Student: The target is the SCP2 domain-containing protein from Caenorhabditis bovis, or possibly one domain of it: MPSKELSSNFIFGVMRSEIEEGKNEALEKIKGVIEIRITVEGIEKLVFTFDLRSRPGIAKREKLEPKPDAMMTIEDENFVKICSGDLDPVQAFIMRKFVARGDFLLMQNIVAIIGQALRNERRRRREKAAQNPVPEITAHQRAQSVEQH

The starting design is a 69-residue minibinder: VSQEEIQRQVRRRFLARNPQYREDYAEYEAEEAEAEDEELSEEDEEEVDRLLRILERLARERNRKLAAQ

A model of the two together, with the target as the first chain:
């Protein structure tokens, strides 16, 4: 089960860095345990847990005890789209693109913070590329550019 | 009342107030039309109202962003 190859795994890494640095002001207002289950064709491939009851928080690739305050199950492609801003959360909820339990406001706030963190990370990578002009576009860099828009 | 029932009633109420989203739900309309709403406790009614307000806020924010593009 090659969970490392999923786009959601990259997003988790970005968010883990935000949580572990402990400098994101938006996270100061968030308390709770959030669990996100990533599926591919209905089969769970990844689980992320953000434990934000303390600062700095903890991010893990496993289900934690106690039970989460908010939980979401979502396909990899839809999670990526919501975090990227390519899929509206209201439309996704209405189209039954995810299942959510518990504190929906907490989940909405976490997804919004993830989205901003992802946009900031993409900006940093573009600025680095500009400071170090040319190497030619690789297949990986081309795929990232398309995903961003 | 289960979370699934709360979400189902939230969707039903949201779509009644925001018919522009009915096309997004068309795939599931037949099964939803046959479902009967379970009676909600006062606490569950408050939860439905809270979720509905959150969804409508998100919908307004999306429309505002689209208009600003």
């Amino acid at each position: 089960m090659p969970s490392k190859e999923l786009s959601s795994n990259f997003i988790f890494g970005v968010m883990r860095s935000e949580i572990e640095e402990g400098k994101n002001e938006a996270l100061e207002k968030i308390k709770g345990v959030i669990e996100i289950r990533i599926t591919v064709e209905g089969i769970e491939k990844l689980v992320f847990t953000f434990d934000l009851r303390s600062r700095p928080g903890i991010a893990k690739r496993e289900k934690l005890e106690p039970k989460p305050d908010a939980m979401m199950t979502i396909e990899d492609e839809n999670f990526v789209k919501i975090c990227s801003g390519d899929l509206d959360p209201v439309q996704a909820f209405i189209m039954r693109k995810f299942v959510a339990r518990g504190d929906f406001l907490l989940m909405q706030n976490i997804v919004a913070i993830i989205g901003q963190a992802l946009r900031n990370e993409r900006r940093r990578r573009r600025e680095k590329a500009a400071q170090n002009p040319v190497p030619e576009i690789t297949a990986h860099q081309r795929a990232q550019s398309v995903e961003q828009h | 009342v289960s979370q699934e029932e709360i979400q189902r009633q939230v969707r039903r109420r949201f779509l009644a107030r925001n018919p522009q989203y009915r096309e997004d739900y068309a795939e599931y309309e037949a099964e939803e039309a046959e479902a009967e709403d379970e009676e909600l406790s006062e606490e569950d009614e408050e939860e439905v109202d809270r979720l509905l307000r959150i969804l409508e806020r998100l919908a307004r924010e999306r429309n505002r962003k689209l208009a600003a593009q």

How does it sit?

Tutor: Every structure and binding effect here comes from computation, not experiment. The binder's three helices gather around a hydrophobic target patch: Val90, Phe93, Ile94, Met95, Phe104 and Leu105. At its rim, the binder's Glu31 and Arg62 form salt bridges with the target's Arg96 and Asp88.

Student: What does R53Q do to affinity?

Tutor: Nothing meaningful; predicted affinity holds steady. Neither arginine nor glutamine at this helix 3 position keeps a steady contact with the target, which probably makes the charge dispensable. We keep the starting design.

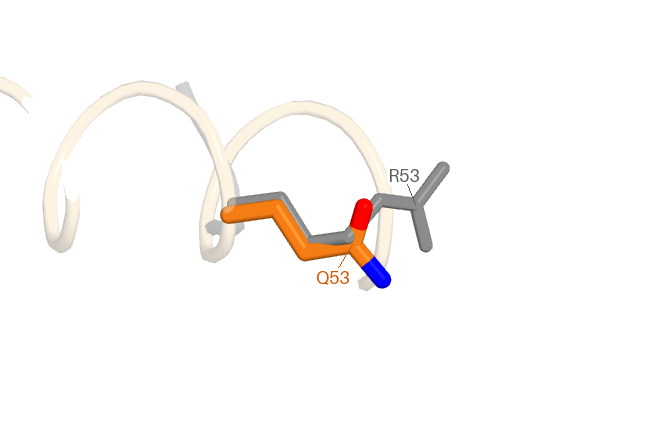
R53Q, with no target residue near enough to draw; close-ups show old side chains in gray, new ones in orange and target residues in blue. Only one of the repeated predictions is pictured each time, with dashes for its possible hydrogen bonds; some don't hold up in repeat predictions, and the text doesn't count them.

Student: Is E47P/L58E an improvement or a regression?

Tutor: A large predicted regression, with no reliable docked structure. In helix 3, Glu47 only grazes the target's Gly102, while Leu58 rests on its Val90 and Gln108. Proline can disrupt a helix, and glutamate brings charge to a greasy contact, so either could be responsible.

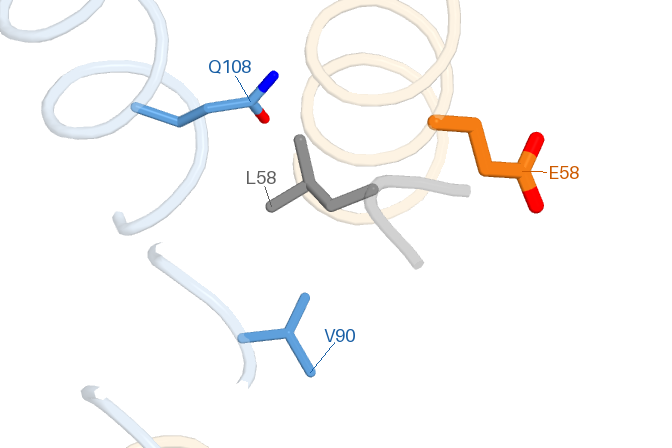
L58E laid onto the earlier design's pose, with target Val90 and Gln108.

Student: How would you characterise the impact of R11W/D24L on the bound state?

Tutor: It is predicted to be strongly destabilised, and the binder's placement becomes uncertain. Arg11, in helix 1, lies against the target's Phe93, Ile94 and Arg96 and hydrogen-bonds to the Phe93 backbone. Asp24, in helix 2, touches target Met95 and hydrogen-bonds to Gln91. The hydrophobic replacements probably cannot reproduce those bonds.

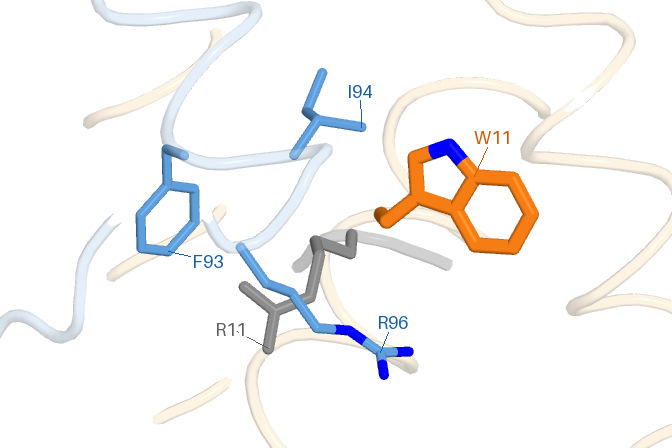
R11W with target Phe93, Ile94 and Arg96.

Student: Would you expect F14Q/L15M to destabilise the complex?

Tutor: Yes, it is likely destabilised, and no dependable arrangement emerges. In helix 1, Phe14 covers the target's Val90 and Ile94, whereas Leu15 just brushes Ile94. Polar glutamine on that hydrophobic surface is the likelier cause, though it isn't tried alone.

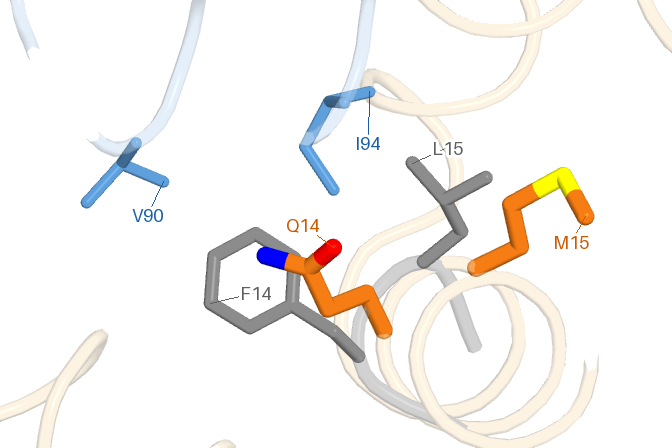
F14Q/L15M laid onto the earlier design's pose, with target Val90 and Ile94.

Student: What does R11L/E31Q do to affinity?

Tutor: It lowers predicted affinity and leaves the docking in doubt. Leucine removes a positive charge near the target's Arg96, but cannot make Arg11's hydrogen bond. Neutral glutamine in helix 2 cannot keep Glu31's salt bridge to Arg96. Either loss might outweigh the relieved repulsion.

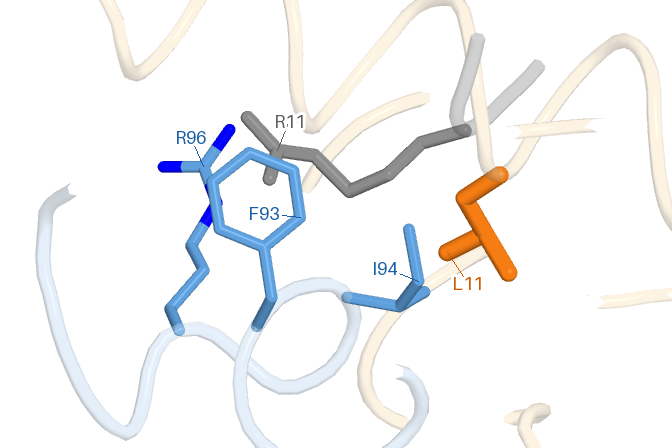
R11L with target Phe93, Ile94 and Arg96.

Student: Is Y28Q/L55E an improvement or a regression?

Tutor: A severe predicted regression, without a trustworthy pose. Tyr28, in helix 2, leans on the target's Met95 and Arg96, and Leu55, in helix 3, on its Val90 and Phe93. Both substitutions sacrifice nonpolar surface, and burying glutamate would be especially costly.

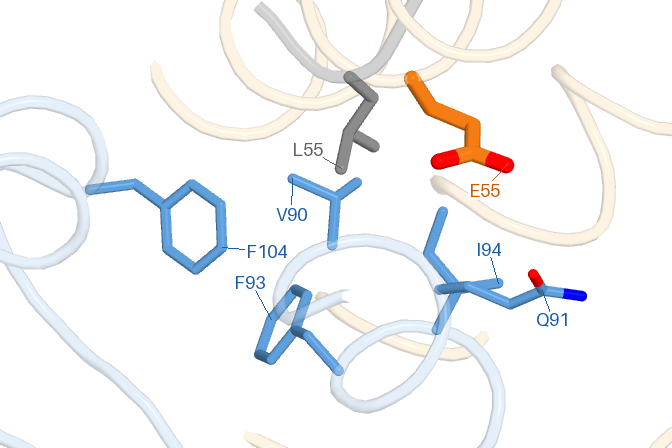
L55E with target Val90, Gln91, Phe93, Ile94 and Phe104.

Student: How does L55H/R57Y affect the bound state?

Tutor: It is destabilised in the prediction, and the binder has no clear placement. Arg57, in helix 3, scarcely reaches the target's Leu105. Histidine's polar ring may suit Val90 and Phe93 poorly compared with Leu55, but the tyrosine could contribute too.

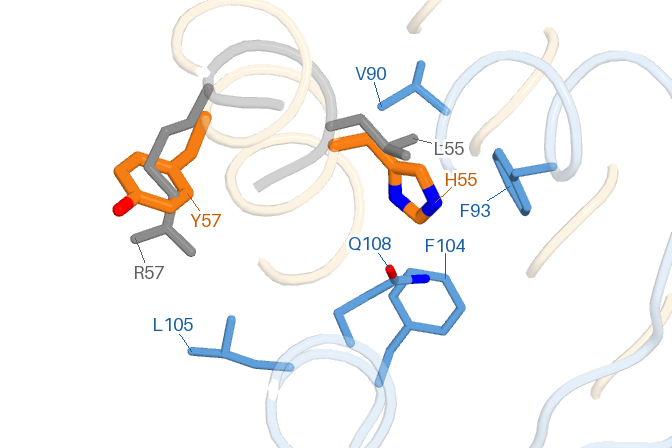
L55H/R57Y with target Val90, Phe93, Phe104, Leu105 and Gln108.

Student: Would you expect Q7L/R62K to destabilise the complex?

Tutor: Yes, it is likely less stable. Lys62, in helix 3, preserves the salt bridge to the target's Asp88. Leu7, in helix 1, still touches target Phe93 but loses Gln7's hydrogen bond to the Ala100 backbone, the more plausible cause. The starting design remains the best design so far.

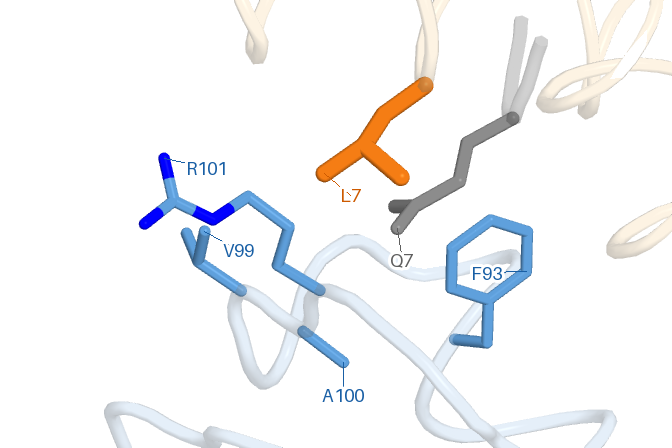
Q7L with target Phe93, Val99, Ala100 and Arg101.

Student: What does L51Y/I54V do to affinity?

Tutor: It raises predicted affinity greatly. In helix 3, Leu51 meets only the target's Phe104; tyrosine also reaches Phe93 and hydrogen-bonds to the Ala100 backbone. Val54 keeps isoleucine's contacts with target Phe104 and Leu105 and adds Gln108. The pair seems to fit more snugly, although Arg62 loses its salt bridge. Both substitutions carry forward.

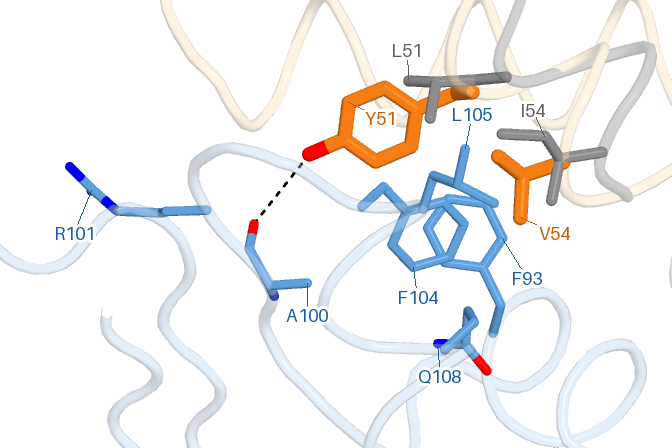
L51Y/I54V with target Phe93, Ala100, Arg101, Phe104, Leu105 and Gln108.

Student: Is L15K/Y51I an improvement or a regression over that design?

Tutor: Neither; it is predicted to perform on par. Lys15 grazes the target's Ile94 as leucine does. Ile51 keeps target Phe104 but gives up Phe93 and the Ala100 hydrogen bond. Elsewhere, the binder's Arg11 loses its hydrogen bond and Arg62 regains its salt bridge. So tyrosine may not be essential, and we cannot credit it alone for the previous gain. The best design so far stands.

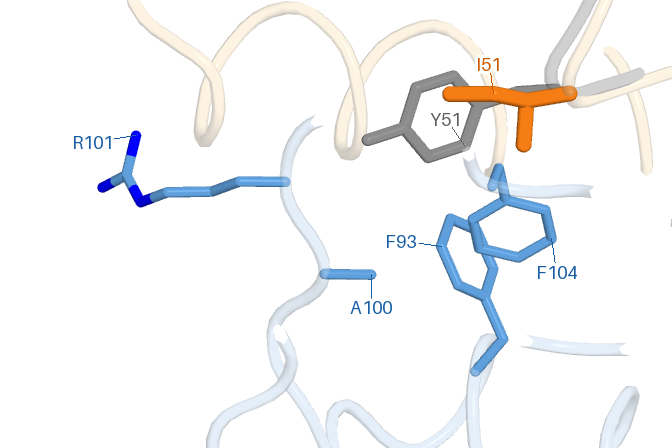
Y51I with target Phe93, Ala100, Arg101 and Phe104.

Student: How would you characterise the impact of D24N/L58Y?

Tutor: The modelled bound state is greatly destabilised, even though Arg62's salt bridge returns. Asn24 keeps the target's Gln91 but loses Met95, while Tyr58 keeps its Val90 and Gln108 but loses Pro89. The ring may be too bulky for leucine's place, though these modest contact changes don't fully explain the drop.

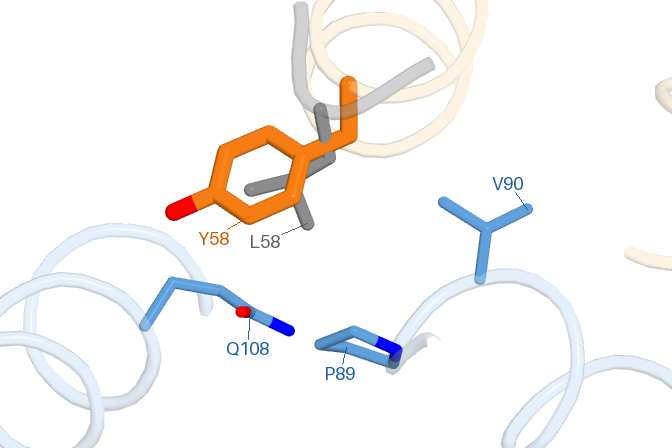
L58Y with target Pro89, Val90 and Gln108.

Student: Would you expect L55D to destabilise the complex?

Tutor: Yes, it is likely much less stable, with no credible docking. Leu55 now nestles against the target's Val90, Phe93 and Phe104, where a short, charged aspartate would probably shed water without finding a partner. This lone substitution shows that position 55 matters in its own right.

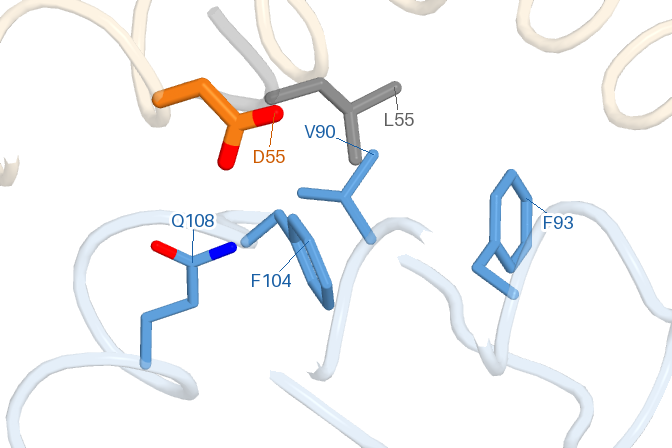
L55D with target Val90, Phe93, Phe104 and Gln108.

Student: What does R62E do to affinity?

Tutor: It lowers predicted affinity. Arg62 rests against the target's Asp88, even without a salt bridge. Glutamate puts a negative charge beside that aspartate, so repulsion is the natural inference.

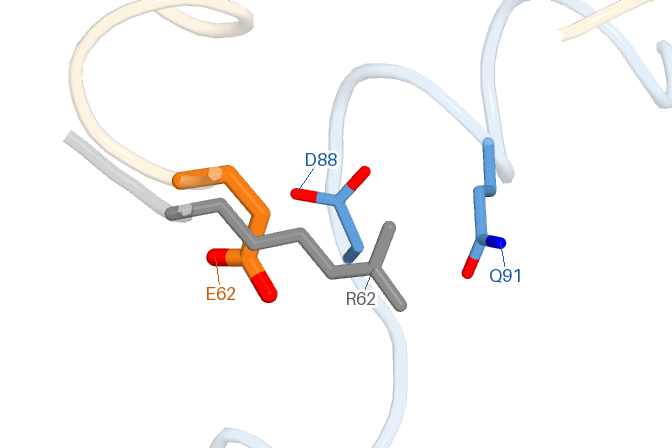
R62E with target Asp88 and Gln91.

Student: Is F14L an improvement or a regression?

Tutor: A predicted improvement. Leucine stays on the target's Ile94 but lets go of Val90, and Arg62's salt bridge reappears. That bridge also appears in variants that don't improve, so the contacts leave the gain unexplained. Perhaps a smaller side chain that remains hydrophobic lets the helices settle better. F14L joins the best design so far.

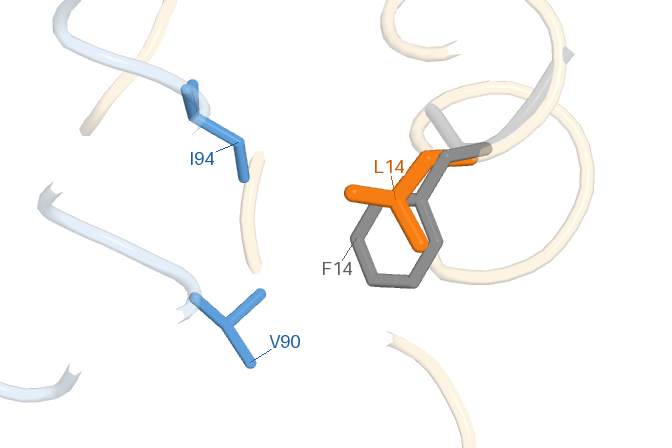
F14L with target Val90 and Ile94.

Student: How does L55M/R57Y affect the bound state?

Tutor: It is predicted to be destabilised. Met55 retains leucine's partners, the target's Val90, Phe93 and Phe104, while Tyr57 loses arginine's faint contact with Leu105 and Asn109. Nearby, the binder's Tyr51 slips off Phe93 and Val54 off Gln108. Either substitution might be nudging helix 3 out of place.

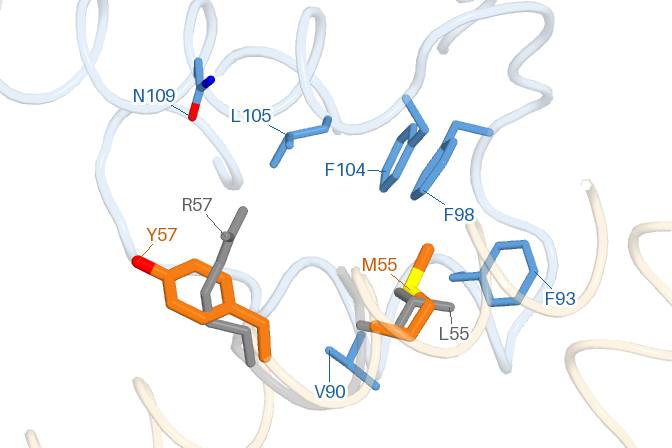
L55M/R57Y with target Val90, Phe93, Phe98, Phe104, Leu105 and Asn109.

Student: Would you expect Q7H/E29L to destabilise the complex?

Tutor: No, it is likely stabilised. His7 keeps glutamine's contact with the target's Phe93 and its hydrogen bond to the Ala100 backbone, and adds packing against Val99 and Ala100. The binder's Gln3 and Tyr51 also close in on Ala100. Position 29, in helix 2, has no lasting target contact either way, so histidine is the likelier contributor, though it isn't isolated. Both substitutions are kept.

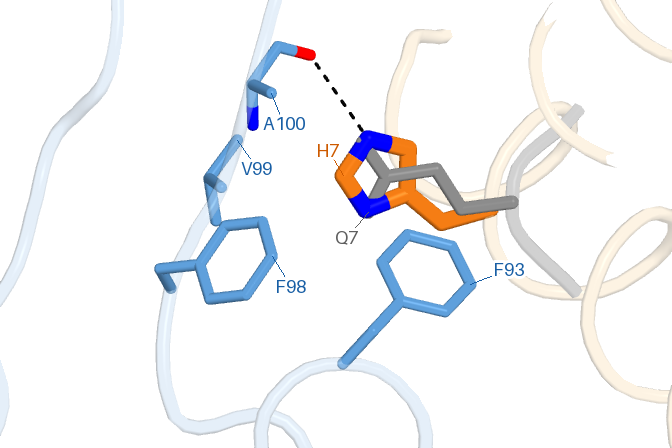
Q7H with target Phe93, Phe98, Val99 and Ala100.

Student: Which design is best overall?

Tutor: The one carrying Q7H/F14L/E29L/L51Y/I54V, with a confidently modelled interface and far better predicted binding than the start: VSQEEIHRQVRRRLLARNPQYREDYAEYLAEEAEAEDEELSEEDEEEVDRYLRVLERLARERNRKLAAQ

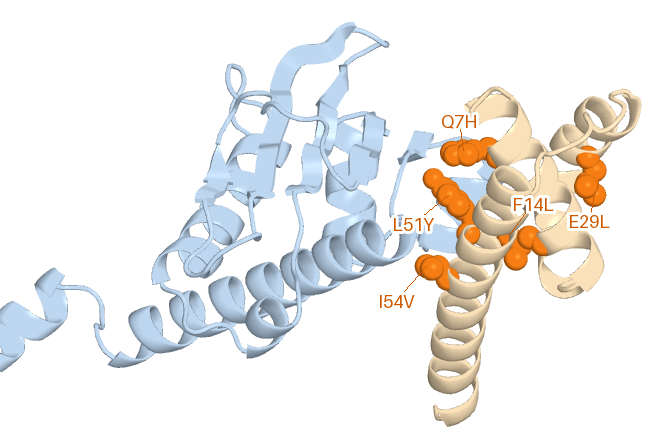
The final complex, with the target pale blue, the binder pale orange and side chains that differ from the start as orange spheres.

Student: So what does this target want from a binder?

Tutor: The predictions favor well-fitted hydrophobic side chains over its central patch: leucine at binder positions 55 and 58, leucine over phenylalanine at 14, and Val54 beside tyrosine, or perhaps isoleucine, at 51. Binder Tyr21, Tyr25 and Tyr28 cover the target's stretch from Val90 to Met95.

Around the rim, they favor hydrogen bonds to the target's backbone, from His7 to Ala100 and from Arg11 to Phe93, along with complementary charges: positive at binder position 62 near Asp88, and probably negative at 31 near Arg96.

They argue most clearly against aspartate at 55 and glutamate at 62. Paired substitutions also caution against polar residues at 14 and 55, charge or bulk at 58, tyrosine at 57, proline in helix 3, and purely hydrophobic replacements at 7 and 11.